# Nanobody mutants against a DUF559 domain-containing protein

The target was a DUF559 domain-containing protein from Phascolarctobacterium.

Target sequence: MFNNLSDRATKNFAKKLRRAMTKQEKHLWYDFLQKHRCKWYKQKPIGKYIADFYCGHVKLIVELDGSQHYEDKHAKYDERRTAYFNDLGITVIRFPNNAIDKNFNSVCDEIEKVVSALELIMKT

Starting nanobody, numbered sequentially along the chain: QLQLVESGGGLVQAGGSMRLSCAASGFVFVFPMGWHRQAPGKQRELVAKIVLDDTNYDDSVKGRFTISRDNTKNTVYLQMNSLKVEDTAVYYCAASTKMLSDEFDYWGQGTQVTVSS

The predicted pose of the binder on its target:
């Protein structure tokens, strides 16, 4: 349990609790994000959370639905998590796992569209 | 804590027009956004959706309703023309961080639209 550990041991324990990537996450990373024109990081620690994928160029987090960060009413955890990142100036978008399985090219196209839109907003 | 606030609802005669506004706070304007409505005794239904530049409409409102967005004001609009009594409902603004999905995470409180004959 995260709250039962000392500060230093809590940080090390949280790193060990970082989950292995799902098949969908591996597919998105190796077949698109790793090769993308912008630099992406997988399983990036940002403050008290670990983002599935992060692009520093446009301050964008991409997460796949079904990532196992929390077990209860995930809508409340997603809301707090998103608010945390938004307070840091980071945009969060999410895709369902079945979109990776069934519509992978659409996911890639959508990520590119969002990156381009954010680039334009940052220049103006 | 993303918040959505609808405005512009009220009473209008059949055949008339009305524009709803949804002001968003606390996020960057790249998310899917939409308008839903709920008539008395019915389930909430998606009326119009906008994702970046792409719009989509329920068949019952095509040609009469237009969804649009002002990125500088972080605001989404629903222009409703040729209104019918069956358009009477509470209209909800919604937003989603779930791309390529019909699920919306964030909802406004709703604004009443009443179309009288």
């Amino acid at each position: 349990m995260f709250n039962n550990l000392s500060d230093r041991a809590t940080k090390n324990f949280a790193k060990k609790l970082r989950r292995a990537m799902t098949k969908q996450e591996k597919h998105l990373w190796y077949d698109f994000l790793q090769k993308h024109r912008c630099k992406w990081y997988k399983q990036k620690p940002i403050g008290k959370y670990i983002a599935d994928f992060y692009c520093g160029h446009v301050k964008l987090i991409v997460e796949l639905d079904g990532s196992q960060h929390y077990e209860d009413k995930h809508a409340k955890y997603d809301e707090r998590r998103t608010a945390y990142f938004n307070d840091l100036g980071i945009t969060v978008i999410r895709f369902p796992n079945n979109a990776i399985d069934k519509n992978f090219n659409s996911v890639c196209d959508e990520i590119e569209k969002v990156v381009s839109a954010l680039e334009l907003i940052m220049k103006t | 804590q993303l918040q959505l606030v609808e405005s512009g609802g009220g009473l209008v005669q059949a055949g008339g027009s009305m524009r709803l506004s949804c002001a968003a706070s606390g996020f960057v304007f790249v998310f899917p956004m939409g308008w839903h409505r709920q008539a008395p005794g019915k389930q909430r239904e998606l009326v119009a959706k906008i994702v970046l530049d792409d719009t989509n409409y329920d068949d019952s409102v095509k040609g009469r309703f237009t969804i649009s967005r002002d990125n500088t004001k972080n605001t989404v609009y629903l222009q409703m023309n040729s209104l019918k009594v069956e358009d009477t409902a509470v209209y909800y603004c919604a937003a989603s961080t779930k791309m390529l999905s019909d699920e919306f995470d964030y909802w406004g409180q709703g604004t009443q639209v009443t179309v009288s004959s």

All structures and binding outcomes here were computed, not measured.

## CDR1 and CDR3 along the target strand

The first mutant combined Val28Asn in CDR1 with Ser96Thr in CDR3. The starting nanobody could not be placed reliably, so neither original residue had assignable contacts. Carrying both mutations, the modelled complex appeared far more stable, and this became the current lead. Asn28 hydrogen-bonded to target Thr91, perhaps helping to position CDR1, while Thr96 made no consistent contact. Their contributions could not be separated.

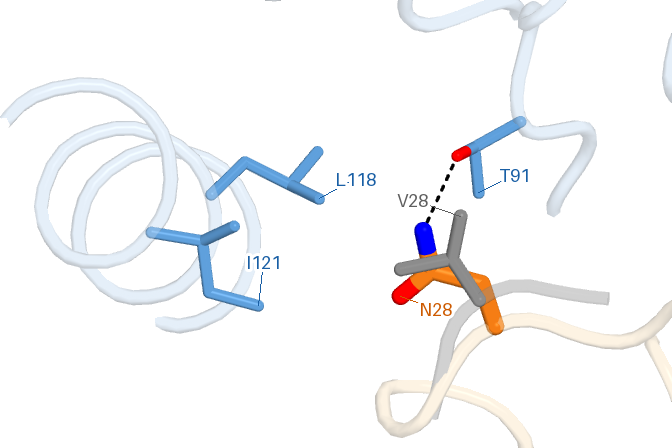
Val28Asn near target Thr91, Leu118 and Ile121, with the old side chain gray, the new one orange and target residues blue. These views use one predicted model apiece and draw its polar contacts as dashes; the text follows the consensus of the predictions, so the two can differ.

Next came Phe31Tyr and Lys98Tyr. Phe31 had rested on target Thr91, and Lys98 had grazed target Asp65 and Arg94. Predicted binding tightened, and both were kept. Tyr31 hydrogen-bonded to the target's Val92 backbone and packed against Val92 and Ile93. Tyr98 hydrogen-bonded to target Asp65 and Asp78 and lay against Asp65, Arg94 and Phe95. Both sites plausibly suited a ring tipped with a hydroxyl.

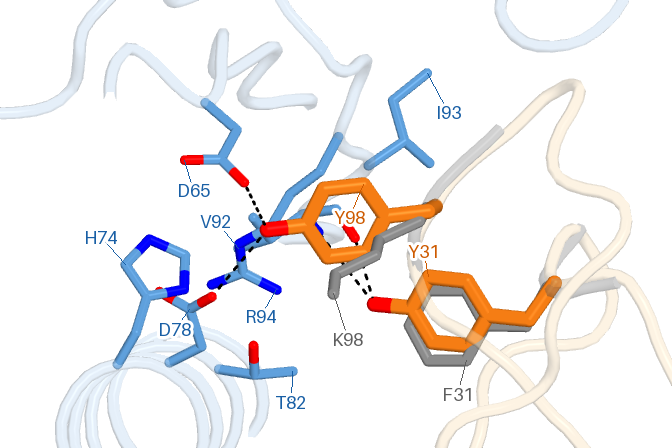
Lys98Tyr and Phe31Tyr with target Asp65, Asp78, Val92, Ile93 and Arg94.

Tyr98Gln then replaced the ring beside those target aspartates. The mutation compromised predicted affinity and was dropped. Gln98 touched only target Arg94, suggesting that a flexible amide could not reproduce tyrosine's reach and packing.

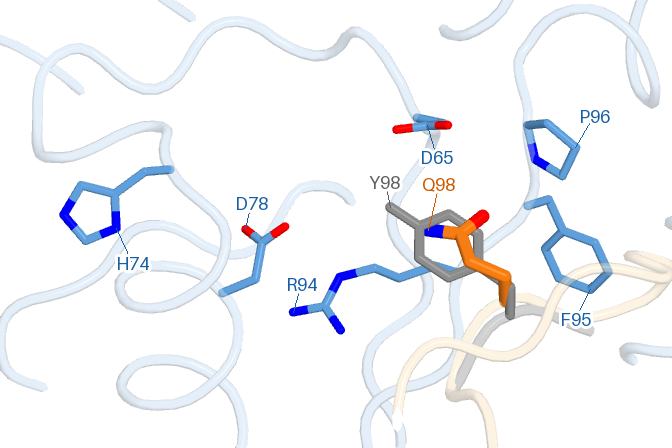
Tyr98Gln with target Asp65, Asp78, Arg94 and Phe95.

Thr97Gln was paired with Tyr106Arg. Thr97 had hydrogen-bonded to target Arg94, including backbone to backbone, and Tyr106 had leaned on target Glu79. The modelled complex appeared less stable than the current lead. Yet Gln97 kept those bonds and added one to target Thr82, while Arg106 formed a salt bridge with Glu79. The contacts did not explain the decline.

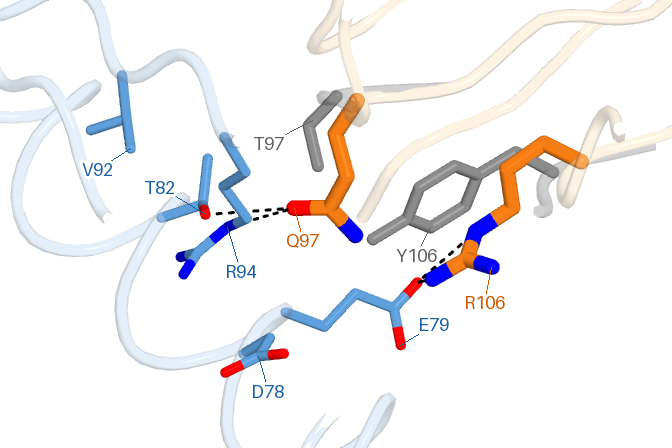
Thr97Gln and Tyr106Arg with target Glu79, Thr82 and Arg94.

## CDR3 between strand and helix

Tyr98Asn and Leu100Arg changed both the tyrosine at target Asp65 and a leucine nestled among target Phe95, Ser106, Val107 and Glu110. With these introduced, computed binding was far looser. The nanobody no longer had a dependable placement. Losing the ring and putting a charge into a partly hydrophobic site could both have contributed.

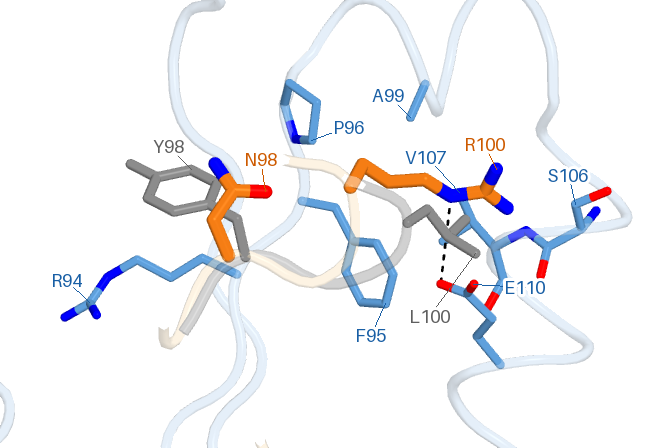
Leu100Arg and Tyr98Asn with target Arg94, Phe95, Val107 and Glu110.

Asn28Tyr and Leu100Ile altered that same leucine and the asparagine bonded to target Thr91. The pair severely compromised predicted affinity. Tyr28 still touched Thr91 but hydrogen-bonded to the target's Asn86 backbone instead, and Ile100 lost target Glu110. Either the added bulk or isoleucine's branching near the backbone may have fitted poorly.

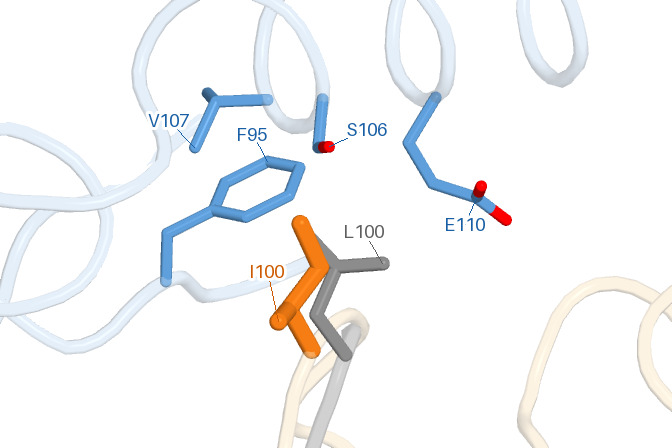
Leu100Ile with target Phe95, Ser106, Val107 and Glu110.

Leu100Phe alone enlarged the side chain lying between target Phe95 and the helix bearing Val107. This complex was predicted to be less stable than the current lead. Phe100 retained leucine's partners and also reached target Ala99, so lost contacts were not the explanation. The site may simply have preferred leucine's shape.

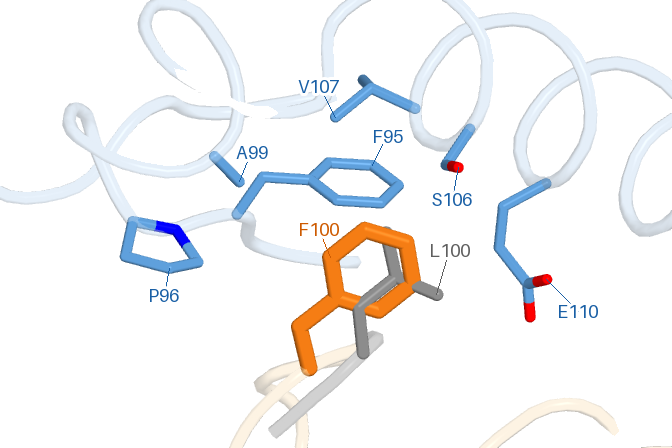
Leu100Phe with target Phe95, Ala99, Val107 and Glu110.

Met99Leu replaced a residue that packed against target Ile93, Phe95 and Glu110 and paired its backbone with Arg94. Predicted binding held about steady, and the current lead stayed. Leu99 lost only the Glu110 contact, suggesting that hydrophobic packing and backbone pairing mattered more.

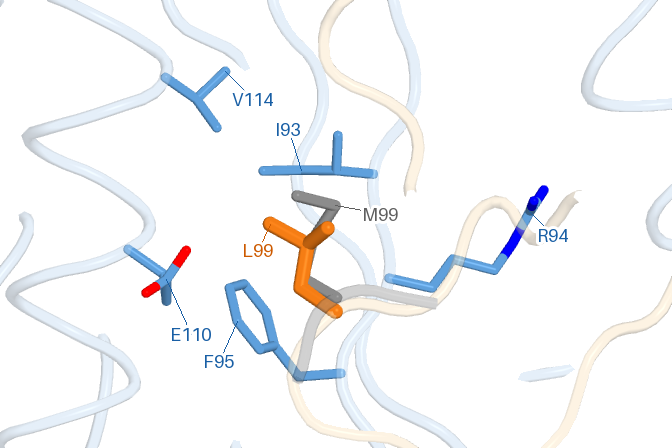
Met99Leu with target Ile93, Arg94, Phe95 and Glu110.

## CDR2 beside the target helix

Val51Thr changed a residue that only brushed target Glu110. The mutation boosted predicted affinity and joined the current lead. Thr51 had no persistent target contact, but binder Asp53 gained a salt bridge to target Lys113, while binder Asn28 lost its packing against target Thr91. The benefit was probably indirect, perhaps through a shift in CDR2.

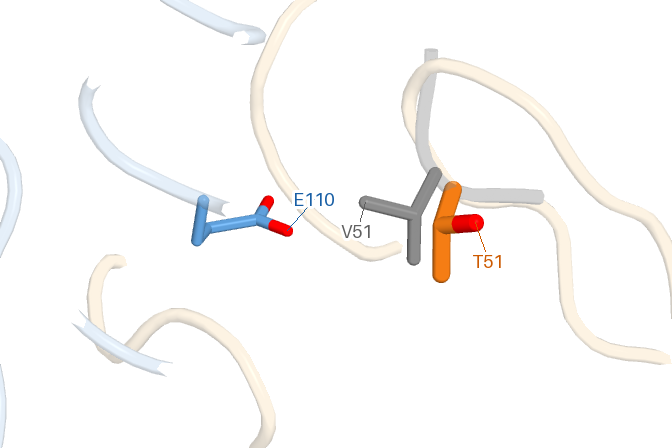
Val51Thr with target Glu110.

## The strand and its neighbouring loop

Tyr98Lys and Leu100Phe followed. In the current lead, Tyr98 hydrogen-bonded to target Asp65 and also contacted Gln68, Arg94, Phe95 and Pro96, while Leu100 still lay between strand and helix. Carrying the pair, the modelled complex appeared less stable. Lys98 scarcely reached target Arg94, whereas Phe100 kept leucine's partners. Since replacing either residue alone had already hurt, both may have contributed.

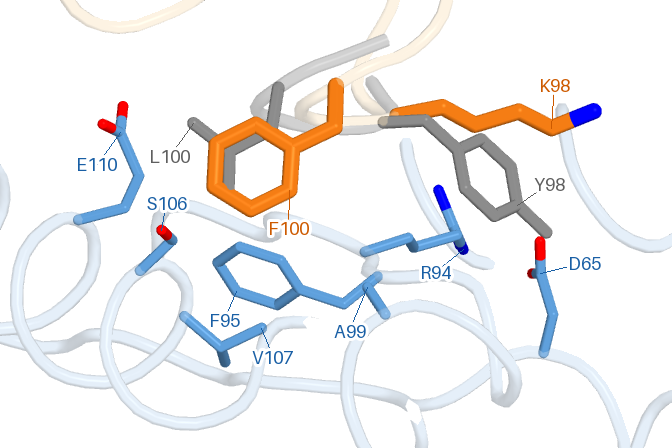
Leu100Phe and Tyr98Lys with target Asp65, Arg94, Phe95 and Val107.

Met99Leu was tried again, now with Thr51 present and methionine still against target Ile93, Phe95 and Glu110. Computed binding was essentially unchanged, and methionine stayed. Leucine again gave up Glu110 but preserved the strand contacts, which apparently sufficed.

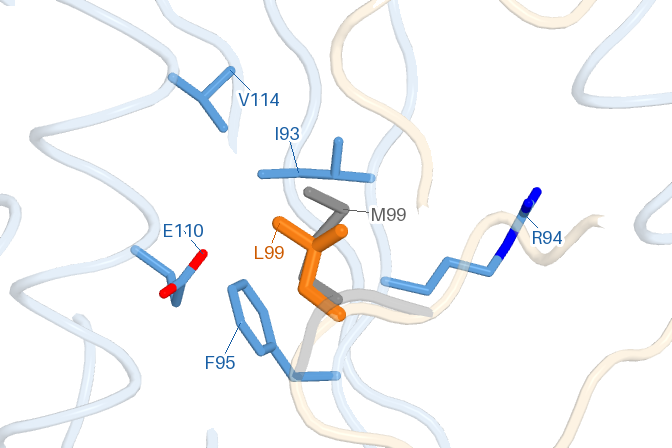
Met99Leu with target Ile93, Phe95, Glu110 and Val114.

Tyr31Trp and Ser101Lys replaced residues hydrogen-bonded to the target's Val92 backbone and Gln68, respectively. Together they spared predicted affinity but were not adopted. Trp31 kept the Val92 bond, presumably through its ring NH, and moved its packing to target Thr82. Lys101 found no lasting partner, so the Gln68 bond looked dispensable.

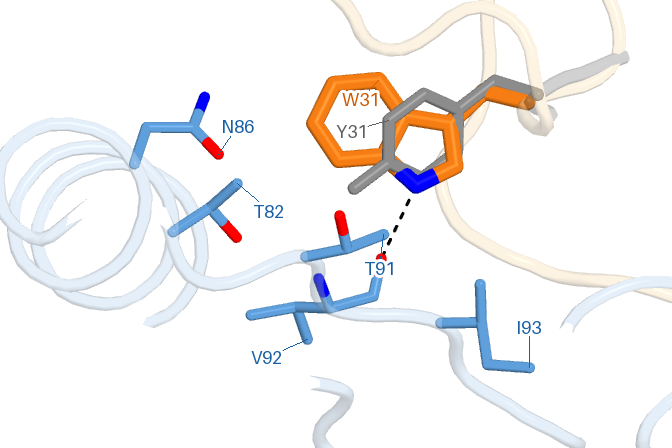
Tyr31Trp with target Thr82, Val92 and Ile93.

Another mutant combined Met99Leu, at target Ile93, Phe95 and Glu110, with Asp105Asn, whose aspartate had skimmed target Gln68. The modelled complex appeared about as stable as the current lead, which was retained. Leu99 behaved as before and Asn105 made no regular contact, suggesting that the charge there contributed little.

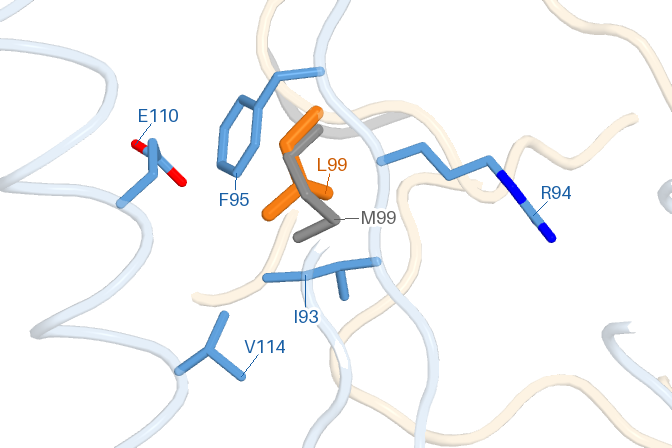
Met99Leu with target Ile93, Arg94, Phe95 and Glu110.

## The strand and its flanking helices

Tyr31Val and Asp53Thr changed the ring against target Val92 and Ile93 and the carboxylate paired with target Lys113. Introducing them gave far looser predicted binding. Val31 and Thr53 made only glancing contact with Val92 and Lys113, respectively. The lost hydrogen bond, packing and salt bridge were likely causes, in unknown proportions.

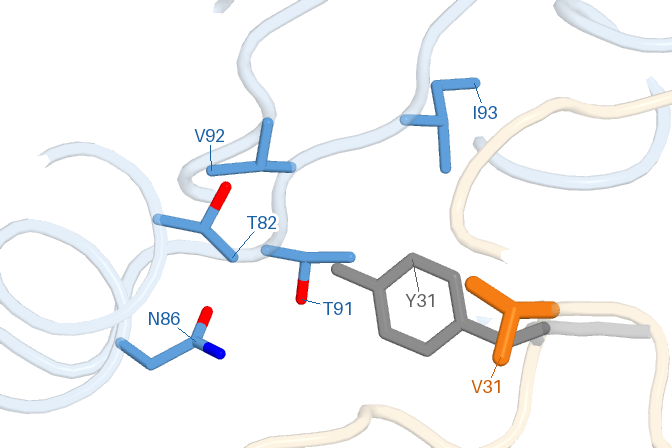
Tyr31Val with target Thr91, Val92 and Ile93.

Thr97Asp and Tyr98Lys altered the neighbours bonded to target Arg94 and Asp65. These mutations compromised predicted affinity. Asp97 kept the backbone pairing and gained a salt bridge to target Arg94 and a hydrogen bond to Thr82, but Lys98 touched only target Tyr70. Losing the binder's tyrosine probably outweighed any gain, although Asp97 was never tested alone.

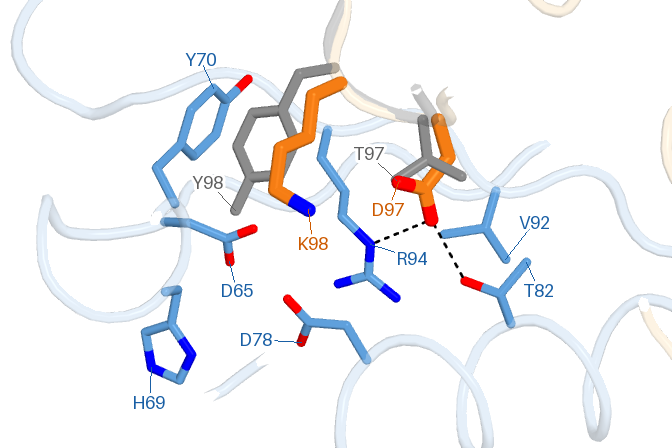
Tyr98Lys and Thr97Asp with target Asp65, Tyr70, Thr82 and Arg94.

Phe29Met came with Asp105Asn. Phe29 had covered target Ala117, Leu118 and Ile121, while Asp105 had hardly touched target Gln68. The complex was predicted to be about as stable as the current lead, and neither mutation was kept. Met29 contacted only target Ile121, and Asn105 grazed target Glu79. A smaller hydrophobic contact seemed adequate on this stretch of helix.

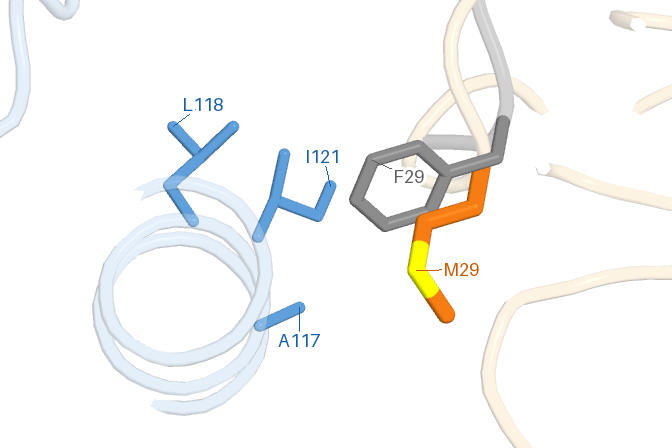
Phe29Met with target Ala117, Leu118 and Ile121.

Tyr31Trp was then combined with Leu52Glu. Tyr31 had bonded to target Val92, and Leu52 had lain across target Lys113, Val114 and Ala117. Computed binding became far looser. Trp31 again kept its bond and met target Thr82, while Glu52 only skirted Lys113 and Ala117. Because tryptophan had been tolerated in another pairing, the likelier cause was trading leucine's hydrophobic packing for a charge.

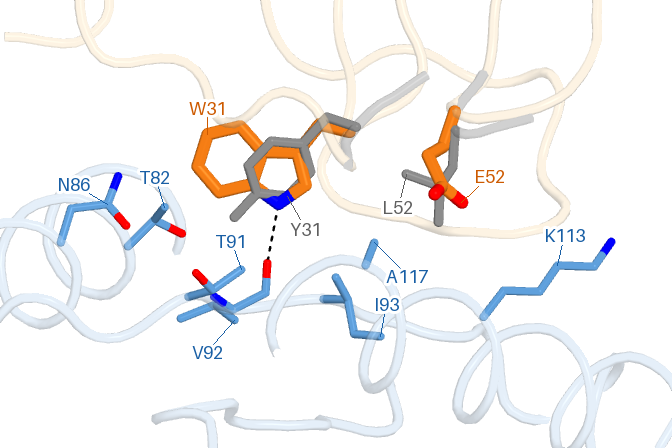
Tyr31Trp and Leu52Glu with target Thr82, Val92, Lys113 and Ala117.

## The whole interface

The best design carried Val28Asn, Phe31Tyr, Val51Thr, Ser96Thr and Lys98Tyr. It had a confidently modelled interface and was predicted to bind far better than the start.

Its sequence: QLQLVESGGGLVQAGGSMRLSCAASGFNFVYPMGWHRQAPGKQRELVAKITLDDTNYDDSVKGRFTISRDNTKNTVYLQMNSLKVEDTAVYYCAATTYMLSDEFDYWGQGTQVTVSS

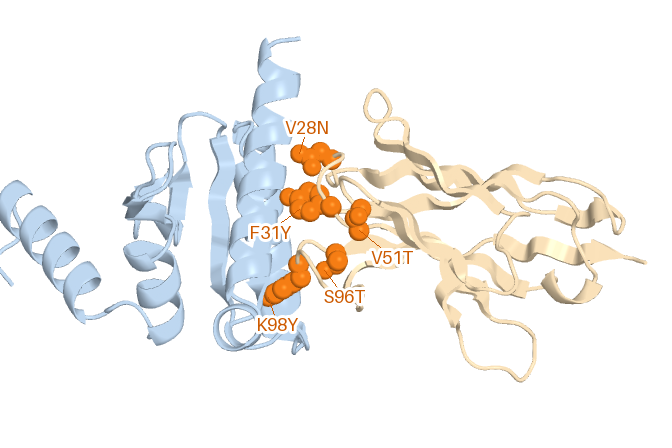
The final complex, with the target pale blue, the binder pale orange and side chains that differ from the start as orange spheres.

The predictions favored a binder that gripped the target strand from Thr91 to Pro96. Binder Thr97 and Met99 paired their backbones with target Arg94, and position 99 accepted methionine or leucine. Position 98 did best with tyrosine reaching target Asp65, and position 31 with an aromatic hydrogen-bond donor for the target's Val92 backbone. Binder Asn28, bonded to target Thr91, was favored together with Thr96.

Along the target helix from Ser106 to Ile121, the models favored binder leucines at 100 and 52, threonine at 51, and Asp53 opposite target Lys113. Binder positions 29, 101 and 105 tolerated the substitutions tried. The changes to avoid were removing the rings at 31 or 98, reshaping Leu100, or putting a charge in place of either leucine, though several of these were seen only in pairs. Extra contacts alone did not guarantee better predicted binding.